How does an antibody grip a surface where acidic and basic side chains lie close to exposed hydrocarbon? Burying a charge costs water and calls for a polar partner, while a nonpolar patch calls for a matching shape. This site on a DRTGG domain protein from unclassified Candidatus Hydrogenedentes poses both problems, with charged loops beside a partly hydrophobic helix.

The target sequence is: MMKLTALMNDLGFRILVPACGADREIRRIYAGDRMSDLLSAASEDTLVITHVANQSIIRLIELMDLPAVCFLNGLQPDTGTLDAARTANTCLMSSPLEMYETCGRFHELLNKEQEGPRHV

The starting antibody Fv is: VH: EVKLVESGGGLVKPGGSLKLSCAASGFTFSTQRMSWVRQTPEKRLEWVVSIAPAGFTVYLDSVKGRFTVSRDNARNILYLQMTSLRSEDTAMYFCARNTRDQKKPARLMDVWGAGTSVTVSS VL: DVLMTQTPLSLPVSLGDQASISCRSSQTRNNGNIYISADWFLQKPGQSPKLLIYKVSNRFSGVPDRFSGSGSGTDFTLKISRVEAEDLGVYYCFQYRKFPHTFGGGTKLEIK

Folding the sequences together gives this model.
Amino acid sequence: MMKLTALMNDLGFRILVPACGADREIRRIYAGDRMSDLLSAASEDTLVITHVANQSIIRLIELMDLPAVCFLNGLQPDTGTLDAARTANTCLMSSPLEMYETCGRFHELLNKEQEGPRHV
Amino acid sequence: EVKLVESGGGLVKPGGSLKLSCAASGFTFSTQRMSWVRQTPEKRLEWVVSIAPAGFTVYLDSVKGRFTVSRDNARNILYLQMTSLRSEDTAMYFCARNTRDQKKPARLMDVWGAGTSVTVSS
Amino acid sequence: DVLMTQTPLSLPVSLGDQASISCRSSQTRNNGNIYISADWFLQKPGQSPKLLIYKVSNRFSGVPDRFSGSGSGTDFTLKISRVEAEDLGVYYCFQYRKFPHTFGGGTKLEIK
Repeated sequence: MMKLTALMNDLGFRILVPACGADREIRRIYAGDRMSDLLSAASEDTLVITHVANQSIIRLIELMDLPAVCFLNGLQPDTGTLDAARTANTCLMSSPLEMYETCGRFHELLNKEQEGPRHV
Repeated sequence: EVKLVESGGGLVKPGGSLKLSCAASGFTFSTQRMSWVRQTPEKRLEWVVSIAPAGFTVYLDSVKGRFTVSRDNARNILYLQMTSLRSEDTAMYFCARNTRDQKKPARLMDVWGAGTSVTVSS
Repeated sequence: DVLMTQTPLSLPVSLGDQASISCRSSQTRNNGNIYISADWFLQKPGQSPKLLIYKVSNRFSGVPDRFSGSGSGTDFTLKISRVEAEDLGVYYCFQYRKFPHTFGGGTKLEIK
């Protein structure tokens, strides 16, 4: 249960498509690469972590009302995916880290928010 | 002004086929997700299929492989091609606009047609 | 599939009464955190469903303020503070967070 903008600020990953409009609430993180699993597991409060940066991710973006997708290993999707995300108001970011470490960063932040705010 | 009008329903034998149409007006059809929802004789509502503006689809499992949704964005028409019809498919079929509210992010089924009746009976 | 279970099936009232309709979503396995957001529709006789409440508690445009929605976890409630004749019909809850999208079985609001 964390606002998307707070997650983005704390992570510091490269922003490919910024969030627009009302700040989205992230209640779930789902990491995976199989499109059938992504379609069954994701929802409008799910940030998706995935290696899938090709055009097949557009289906997920257009059907699931995702607040955000985080790609791995510095992967960058093509222009068509960027355009689909802008139209759907889905934030895209790219982690320089591999799956395990990226998931670890998100897990720590979501658990830290449950224990209380941290003042910098 | 926003209006959805279904047509193409009728009486058909099991195993038969029908093609439903939904004519849309009063909004930019090409940018909207659209859905088919059916209401059984027992008055239960059942979501059947959704289709995104670019044509991506998700079907109810029991109709997958038998029903095909399509859209003609130039003519503002949503279609549902039904084949291998079963008695369980007997229902009133509604088309619905499935729009996205950006301010309170939500997916809304905000406009429905009046429906078209499909009866599958021997 | 996320099952939406409505109670009661029939709710007889007098005009001016408060009415309350419940909808409960099914639970997933322990490793699945499903955050369901219920919508509510009213279907009057001979009509198509009309959206009343979306995303648990937001009234759709033109819906009177006597309608209110609430929910916590898997439990959702629609309340009508003072039932009027135009409120009679069948109420359905609905979720769209997981495919397949699913409706509750309906609650008929009718005069005693």

All structures and outcomes here are computed, not measured, with each effect obtained by comparing how predicted interfaces score. Numbering runs sequentially along each chain rather than following an antibody scheme. Binder residues carry VH or VL, and the others belong to the target. Each candidate is made from, and compared with, the best design so far, called the incumbent.

Q: What happens with VH R100K, which exchanges one positive side chain for another in CDR-H3?

A: The score is about level, and the starting design remains the incumbent. VH Arg100 forms a salt bridge with Glu44 and rests against Asp65, close to the like charge of Arg24. Lysine stays near Arg24 but gives up the acids for a hydrogen bond to the Ala88 backbone. The VH Thr57 backbone also loses its hydrogen bond to Arg59. The gain and losses appear to balance.

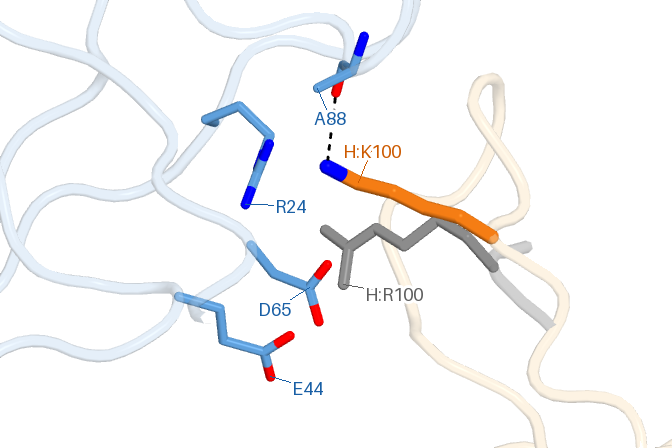
VH R100K is shown with target Arg24, Glu44, Asp65 and Ala88, with the old side chain gray, the new one orange and target residues blue. Here and below, any dashes link polar atoms that lie close in one sampled model; only those that persist from model to model count as bonds in the text.

Q: What does VH F56L, in CDR-H2, do?

A: The modelled interaction gets weaker, so the mutation is dropped. The ring of VH Phe56 lies across Ile58, Arg59, Glu62 and Leu63 on the helix, whereas leucine reaches only Arg59 and Leu63. The salt bridge from VH Arg100 to Glu44 disappears too. Both side chains are hydrophobic, so the breadth of the ring probably matters.

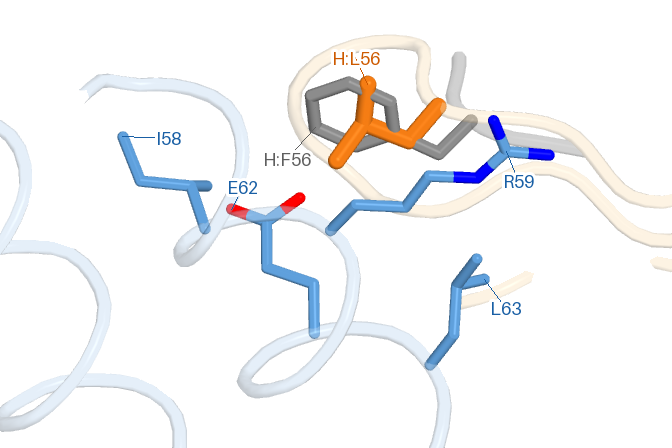
VH F56L is shown with target Ile58, Arg59, Glu62 and Leu63.

Q: How does VH A54L, in the same loop, fare?

A: It is superior by the score and becomes the incumbent. VH Ala54 only grazes Glu62. Leucine packs against that residue, and its backbone now hydrogen bonds to it. Glutamate has a hydrocarbon stem beneath its charge, and covering this may help seat the loop for the hydrogen bond.

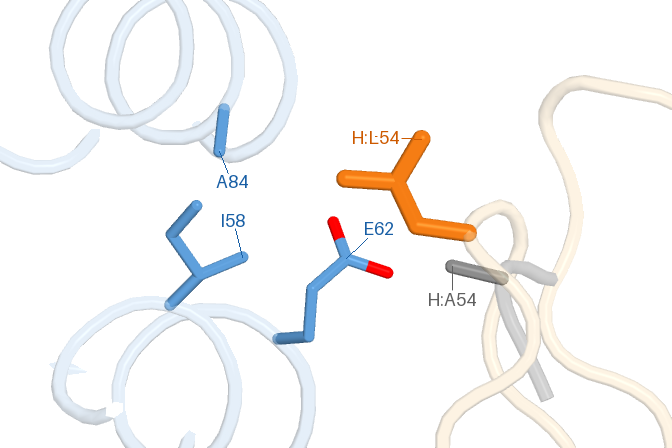
VH A54L is shown with target Ile58, Glu62 and Ala84.

Q: What follows from combining VH L54E, F56L and V58P in CDR-H2 with VH R107L in CDR-H3?

A: The calculation strongly disfavors this candidate, and it is discarded. In the incumbent, VH Leu54, Phe56 and Val58 cover the helix, and VH Arg107 pairs with Asp65. The candidate cannot be placed reliably, so its contacts are unknown. An acid beside Glu62, a proline in the loop and a missing positive charge are all plausible liabilities, and VH F56L has already scored lower alone, but the blame cannot be apportioned.

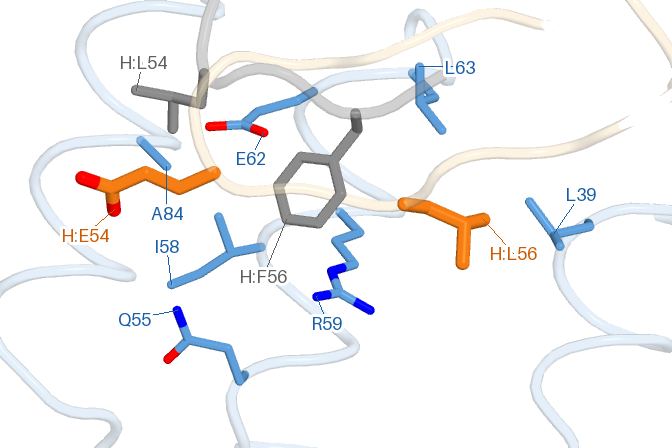
VH F56L and L54E are shown with target Leu39, Gln55, Ile58, Arg59, Glu62, Leu63 and Ala84.

Q: What about VH R107H by itself?

A: The modelled interaction gets much weaker, and the incumbent stays. Arginine here makes a salt bridge to Asp65; with histidine, no dependable binding arrangement emerges. Histidine is shorter and mostly neutral at physiological pH, which suggests that this position needs reach, charge or both.

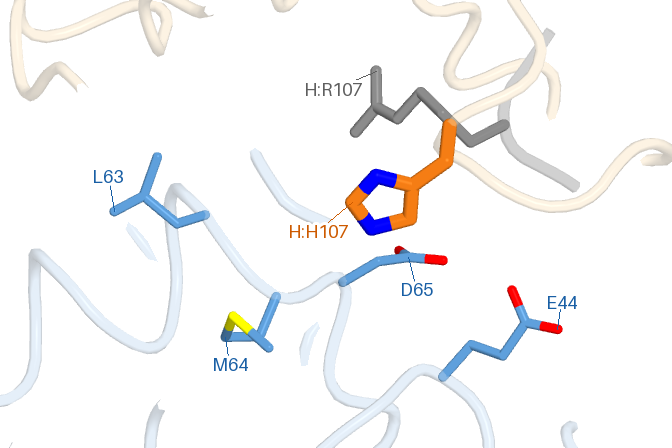
VH R107H is shown with target Glu44, Leu63, Met64 and Asp65.

Q: What is the effect of VL N33Q, which lengthens an amide in CDR-L1?

A: The calculation has no real preference, so asparagine is retained. In this incumbent, VL Asn33 just brushes Arg28 on a target strand. With glutamine, the binder backbone hydrogen bonds to Arg28. An extra hydrogen bond need not bring a gain, perhaps because water serves these groups about as well.

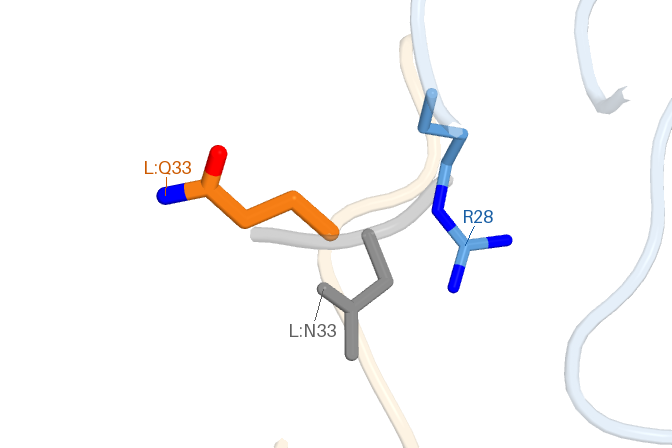
VL N33Q is shown with target Arg28.

Q: What if VH R33G removes a side chain from CDR-H1?

A: The candidate is inferior by the score and is set aside. VH Arg33 hydrogen bonds to the backbone of Glu62 and Leu63, packs against Leu63 and forms a salt bridge with Asp65. Glycine keeps no steady contact. VH Arg100 leaves Glu44, Asp65 and Arg24 to bond with the Glu62 backbone, while VH Arg107 picks up the Leu63 backbone and Met64. The other arginines seem to fill the vacancy at the helix end, without making up the loss.

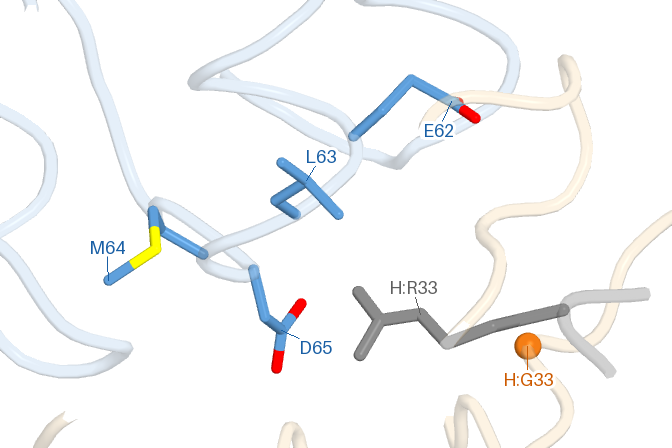
VH R33G is shown with target Glu62, Leu63, Met64 and Asp65.

Q: How does reversing a charge with VH R100E turn out?

A: It is disfavored by the calculation and is not kept. In the incumbent, VH Arg100 bridges to both Glu44 and Asp65, despite sitting near Arg24. Glutamate makes only glancing contact with Ala88 and Asn89, though VH Arg107 now packs against Asp65. Since lysine managed without a salt bridge, the likelier trouble is putting a negative charge near the target's acids.

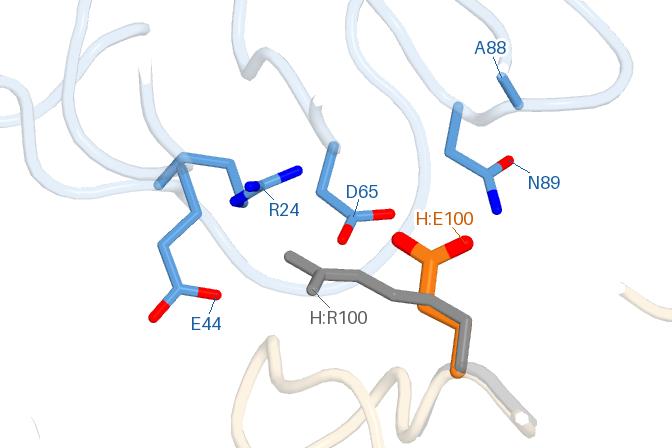
VH R100E is shown with target Arg24, Glu44, Asp65, Ala88 and Asn89.

Q: What comes of VH L54I and F56Y together with VL K55G in CDR-L2 and VL F99R in CDR-L3?

A: By the score this candidate is far inferior, and none of it is carried forward. In the incumbent, VH Leu54 and Phe56 sit on the helix, VL Phe99 lies against Leu63 and Met64's stretch of it, and VL Lys55 skims Glu44. No trustworthy complex is predicted after the mutations. Replacing a ring with a charge beside Met64 could be costly, but no mutation is tested separately here.

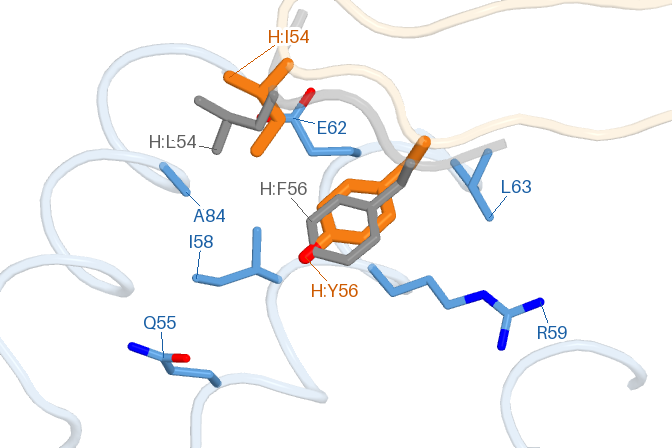
VH F56Y and L54I are shown with target Gln55, Ile58, Arg59, Glu62, Leu63 and Ala84.

Q: What does introducing an acid with VL N33D do?

A: The modelled interaction is essentially unchanged, as is the incumbent. Aspartate could in principle pair with Arg28, but like asparagine it hardly reaches it. Opposite charges still need suitable geometry to form a salt bridge.

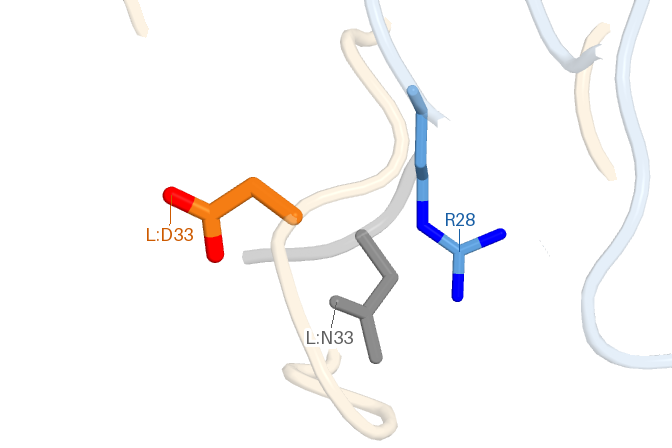
VL N33D is shown with target Arg28.

Q: How does VH R100K behave now that VH Leu54 is present?

A: It ties with the incumbent and is not adopted. Lysine keeps the salt bridge to Asp65, loses the one to Glu44 and hydrogen bonds to the Ala88 backbone, still near Arg24. VL Lys98 also gains a hydrogen bond to the Ser40 backbone. Either positive residue seems to find adequate partners.

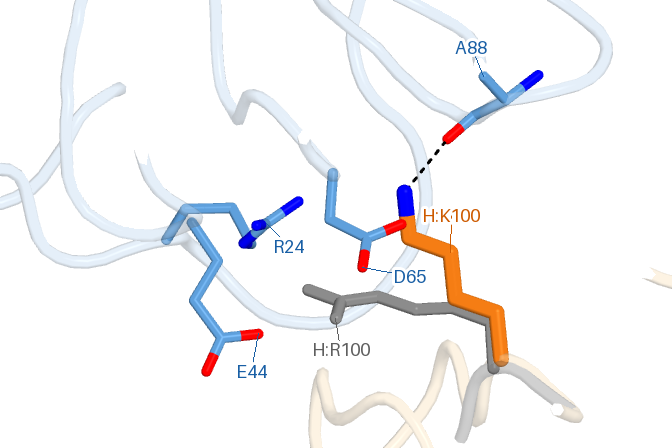
VH R100K is shown with target Arg24, Glu44, Asp65 and Ala88.

Q: Where does VH R107N lead?

A: The modelled interaction weakens, so arginine stays. The salt bridge to Asp65 gives way to faint contact with Glu44, Met64 and Asp65. VH Arg100 also loses its bridge to Glu44, and VH Pro105 comes off Ala22. As with histidine, a shorter side chain without a firm positive charge appears to be a poor substitute.

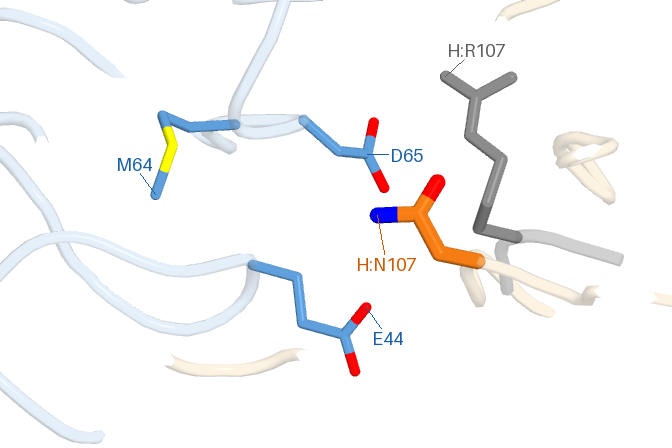
VH R107N is shown with target Glu44, Met64 and Asp65.

Q: What happens with VH P53K, in CDR-H2?

A: The calculation favors it, making it the new incumbent. VH Pro53 scarcely meets Glu62. Lysine hydrogen bonds to Glu62 through its own backbone and packs against Thr87, while VL Lys98 gains a bond to the Ser40 backbone. Proline lacks a backbone NH, so supplying that donor may matter as much as adding a charge.

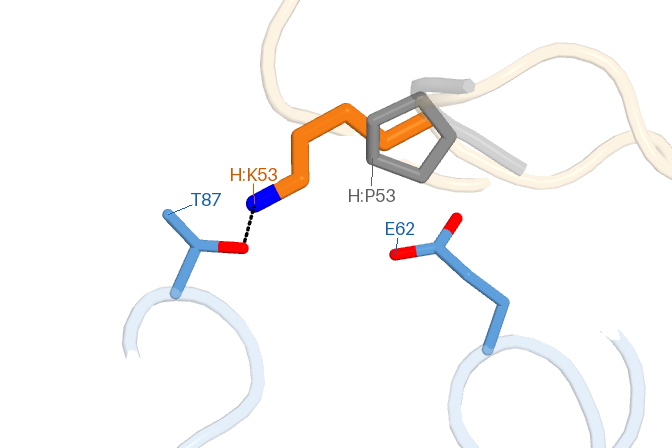
VH P53K is shown with target Glu62 and Thr87.

Q: What is the result of VH A52T and R100K combined with VL N31H and F99Y?

A: The modelled interaction gets stronger, and all four mutations enter the incumbent. VH Ala52 only packs against Glu62; threonine also hydrogen bonds to it and touches Leu63. VL Tyr99 keeps the phenylalanine's packing on Leu63 and Met64 and adds a hydrogen bond to the Leu63 backbone. VH Lys100 trades arginine's salt bridges for the Ala88 backbone. VL position 31, in CDR-L1, has no steady contact before or after, though nearby VL Asn33 gains a backbone hydrogen bond to Arg28. The new hydroxyls are plausible contributors, given that VH R100K was neutral alone, but neither is isolated.

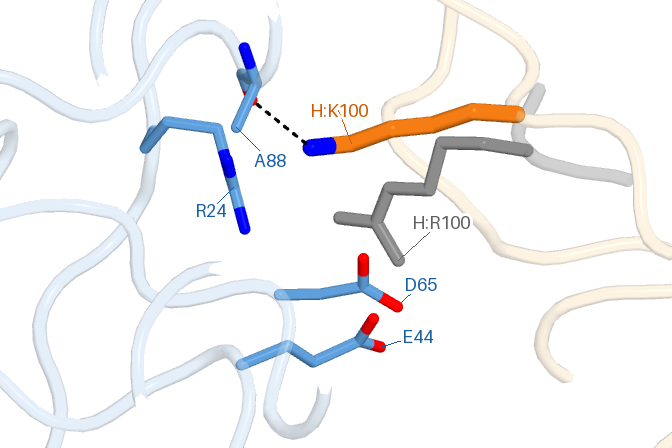
VH R100K is shown with target Arg24, Glu44, Asp65 and Ala88.

Q: How does VL N33D fare on this background?

A: The score hardly moves, and asparagine stays. VL Asn33 now packs against Arg28 and bonds to it through the backbone, whereas aspartate only grazes it. Losing these contacts at no clear cost suggests that they contribute little.

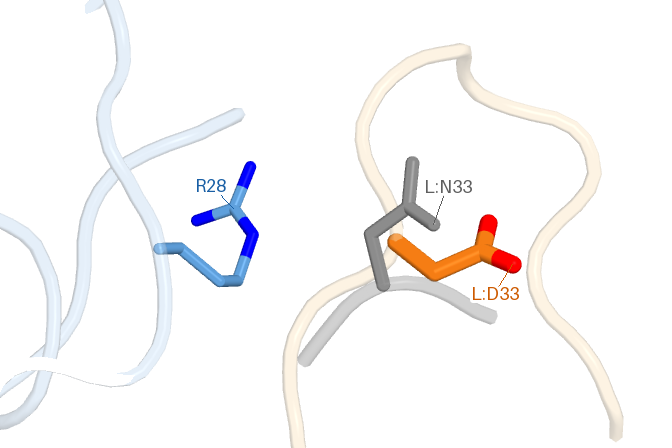
VL N33D is shown with target Arg28.

Q: What about VL Y35R, also in CDR-L1?

A: It is neither favored nor disfavored by the calculation, so tyrosine is retained. Both side chains pack against Arg27, although arginine brings a like charge close to it. Guanidinium groups can stack and water screens exposed charges, which may explain the tolerance.

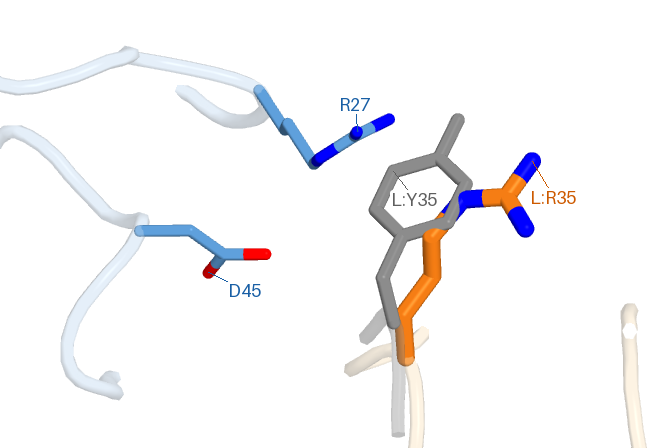
VL Y35R is shown with target Arg27 and Asp45.

The best design overall carries VH A52T, P53K, A54L and R100K with VL N31H and F99Y. It is far superior to the start by the score, and its interface is predicted with confidence.

Its sequence is: VH: EVKLVESGGGLVKPGGSLKLSCAASGFTFSTQRMSWVRQTPEKRLEWVVSITKLGFTVYLDSVKGRFTVSRDNARNILYLQMTSLRSEDTAMYFCARNTKDQKKPARLMDVWGAGTSVTVSS VL: DVLMTQTPLSLPVSLGDQASISCRSSQTRNHGNIYISADWFLQKPGQSPKLLIYKVSNRFSGVPDRFSGSGSGTDFTLKISRVEAEDLGVYYCFQYRKYPHTFGGGTKLEIK

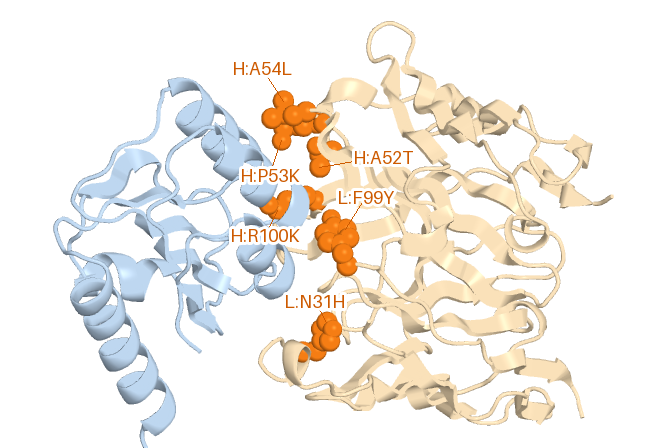
The whole final complex is shown with the target pale blue, the binder pale orange and side chains that differ from the start as orange spheres.

The predictions favor a binder that covers the helix from Ile58 to Met64 and brings positive charge to Asp65. That means arginine at VH 33 and VH 107, a broad ring at VH 56, and leucine rather than alanine at VH 54. Around Glu62 they favor hydrogen bond donors, with threonine at VH 52 and lysine at VH 53, which forms a salt bridge to it in the final model. Tyrosine at VL 99 fits Leu63 and Met64, although it and the threonine are supported only as part of a group. VL Tyr96 and Arg97 engage Glu44, with the arginine also reaching Asp45, but neither was varied.

VH 100 accepts arginine or lysine, and VL 33 and VL 35 tolerate the substitutions tried. The predictions argue against an acid at VH 100, a smaller side chain at VH 56, proline at VH 53, and giving up the arginines at VH 33 and VH 107.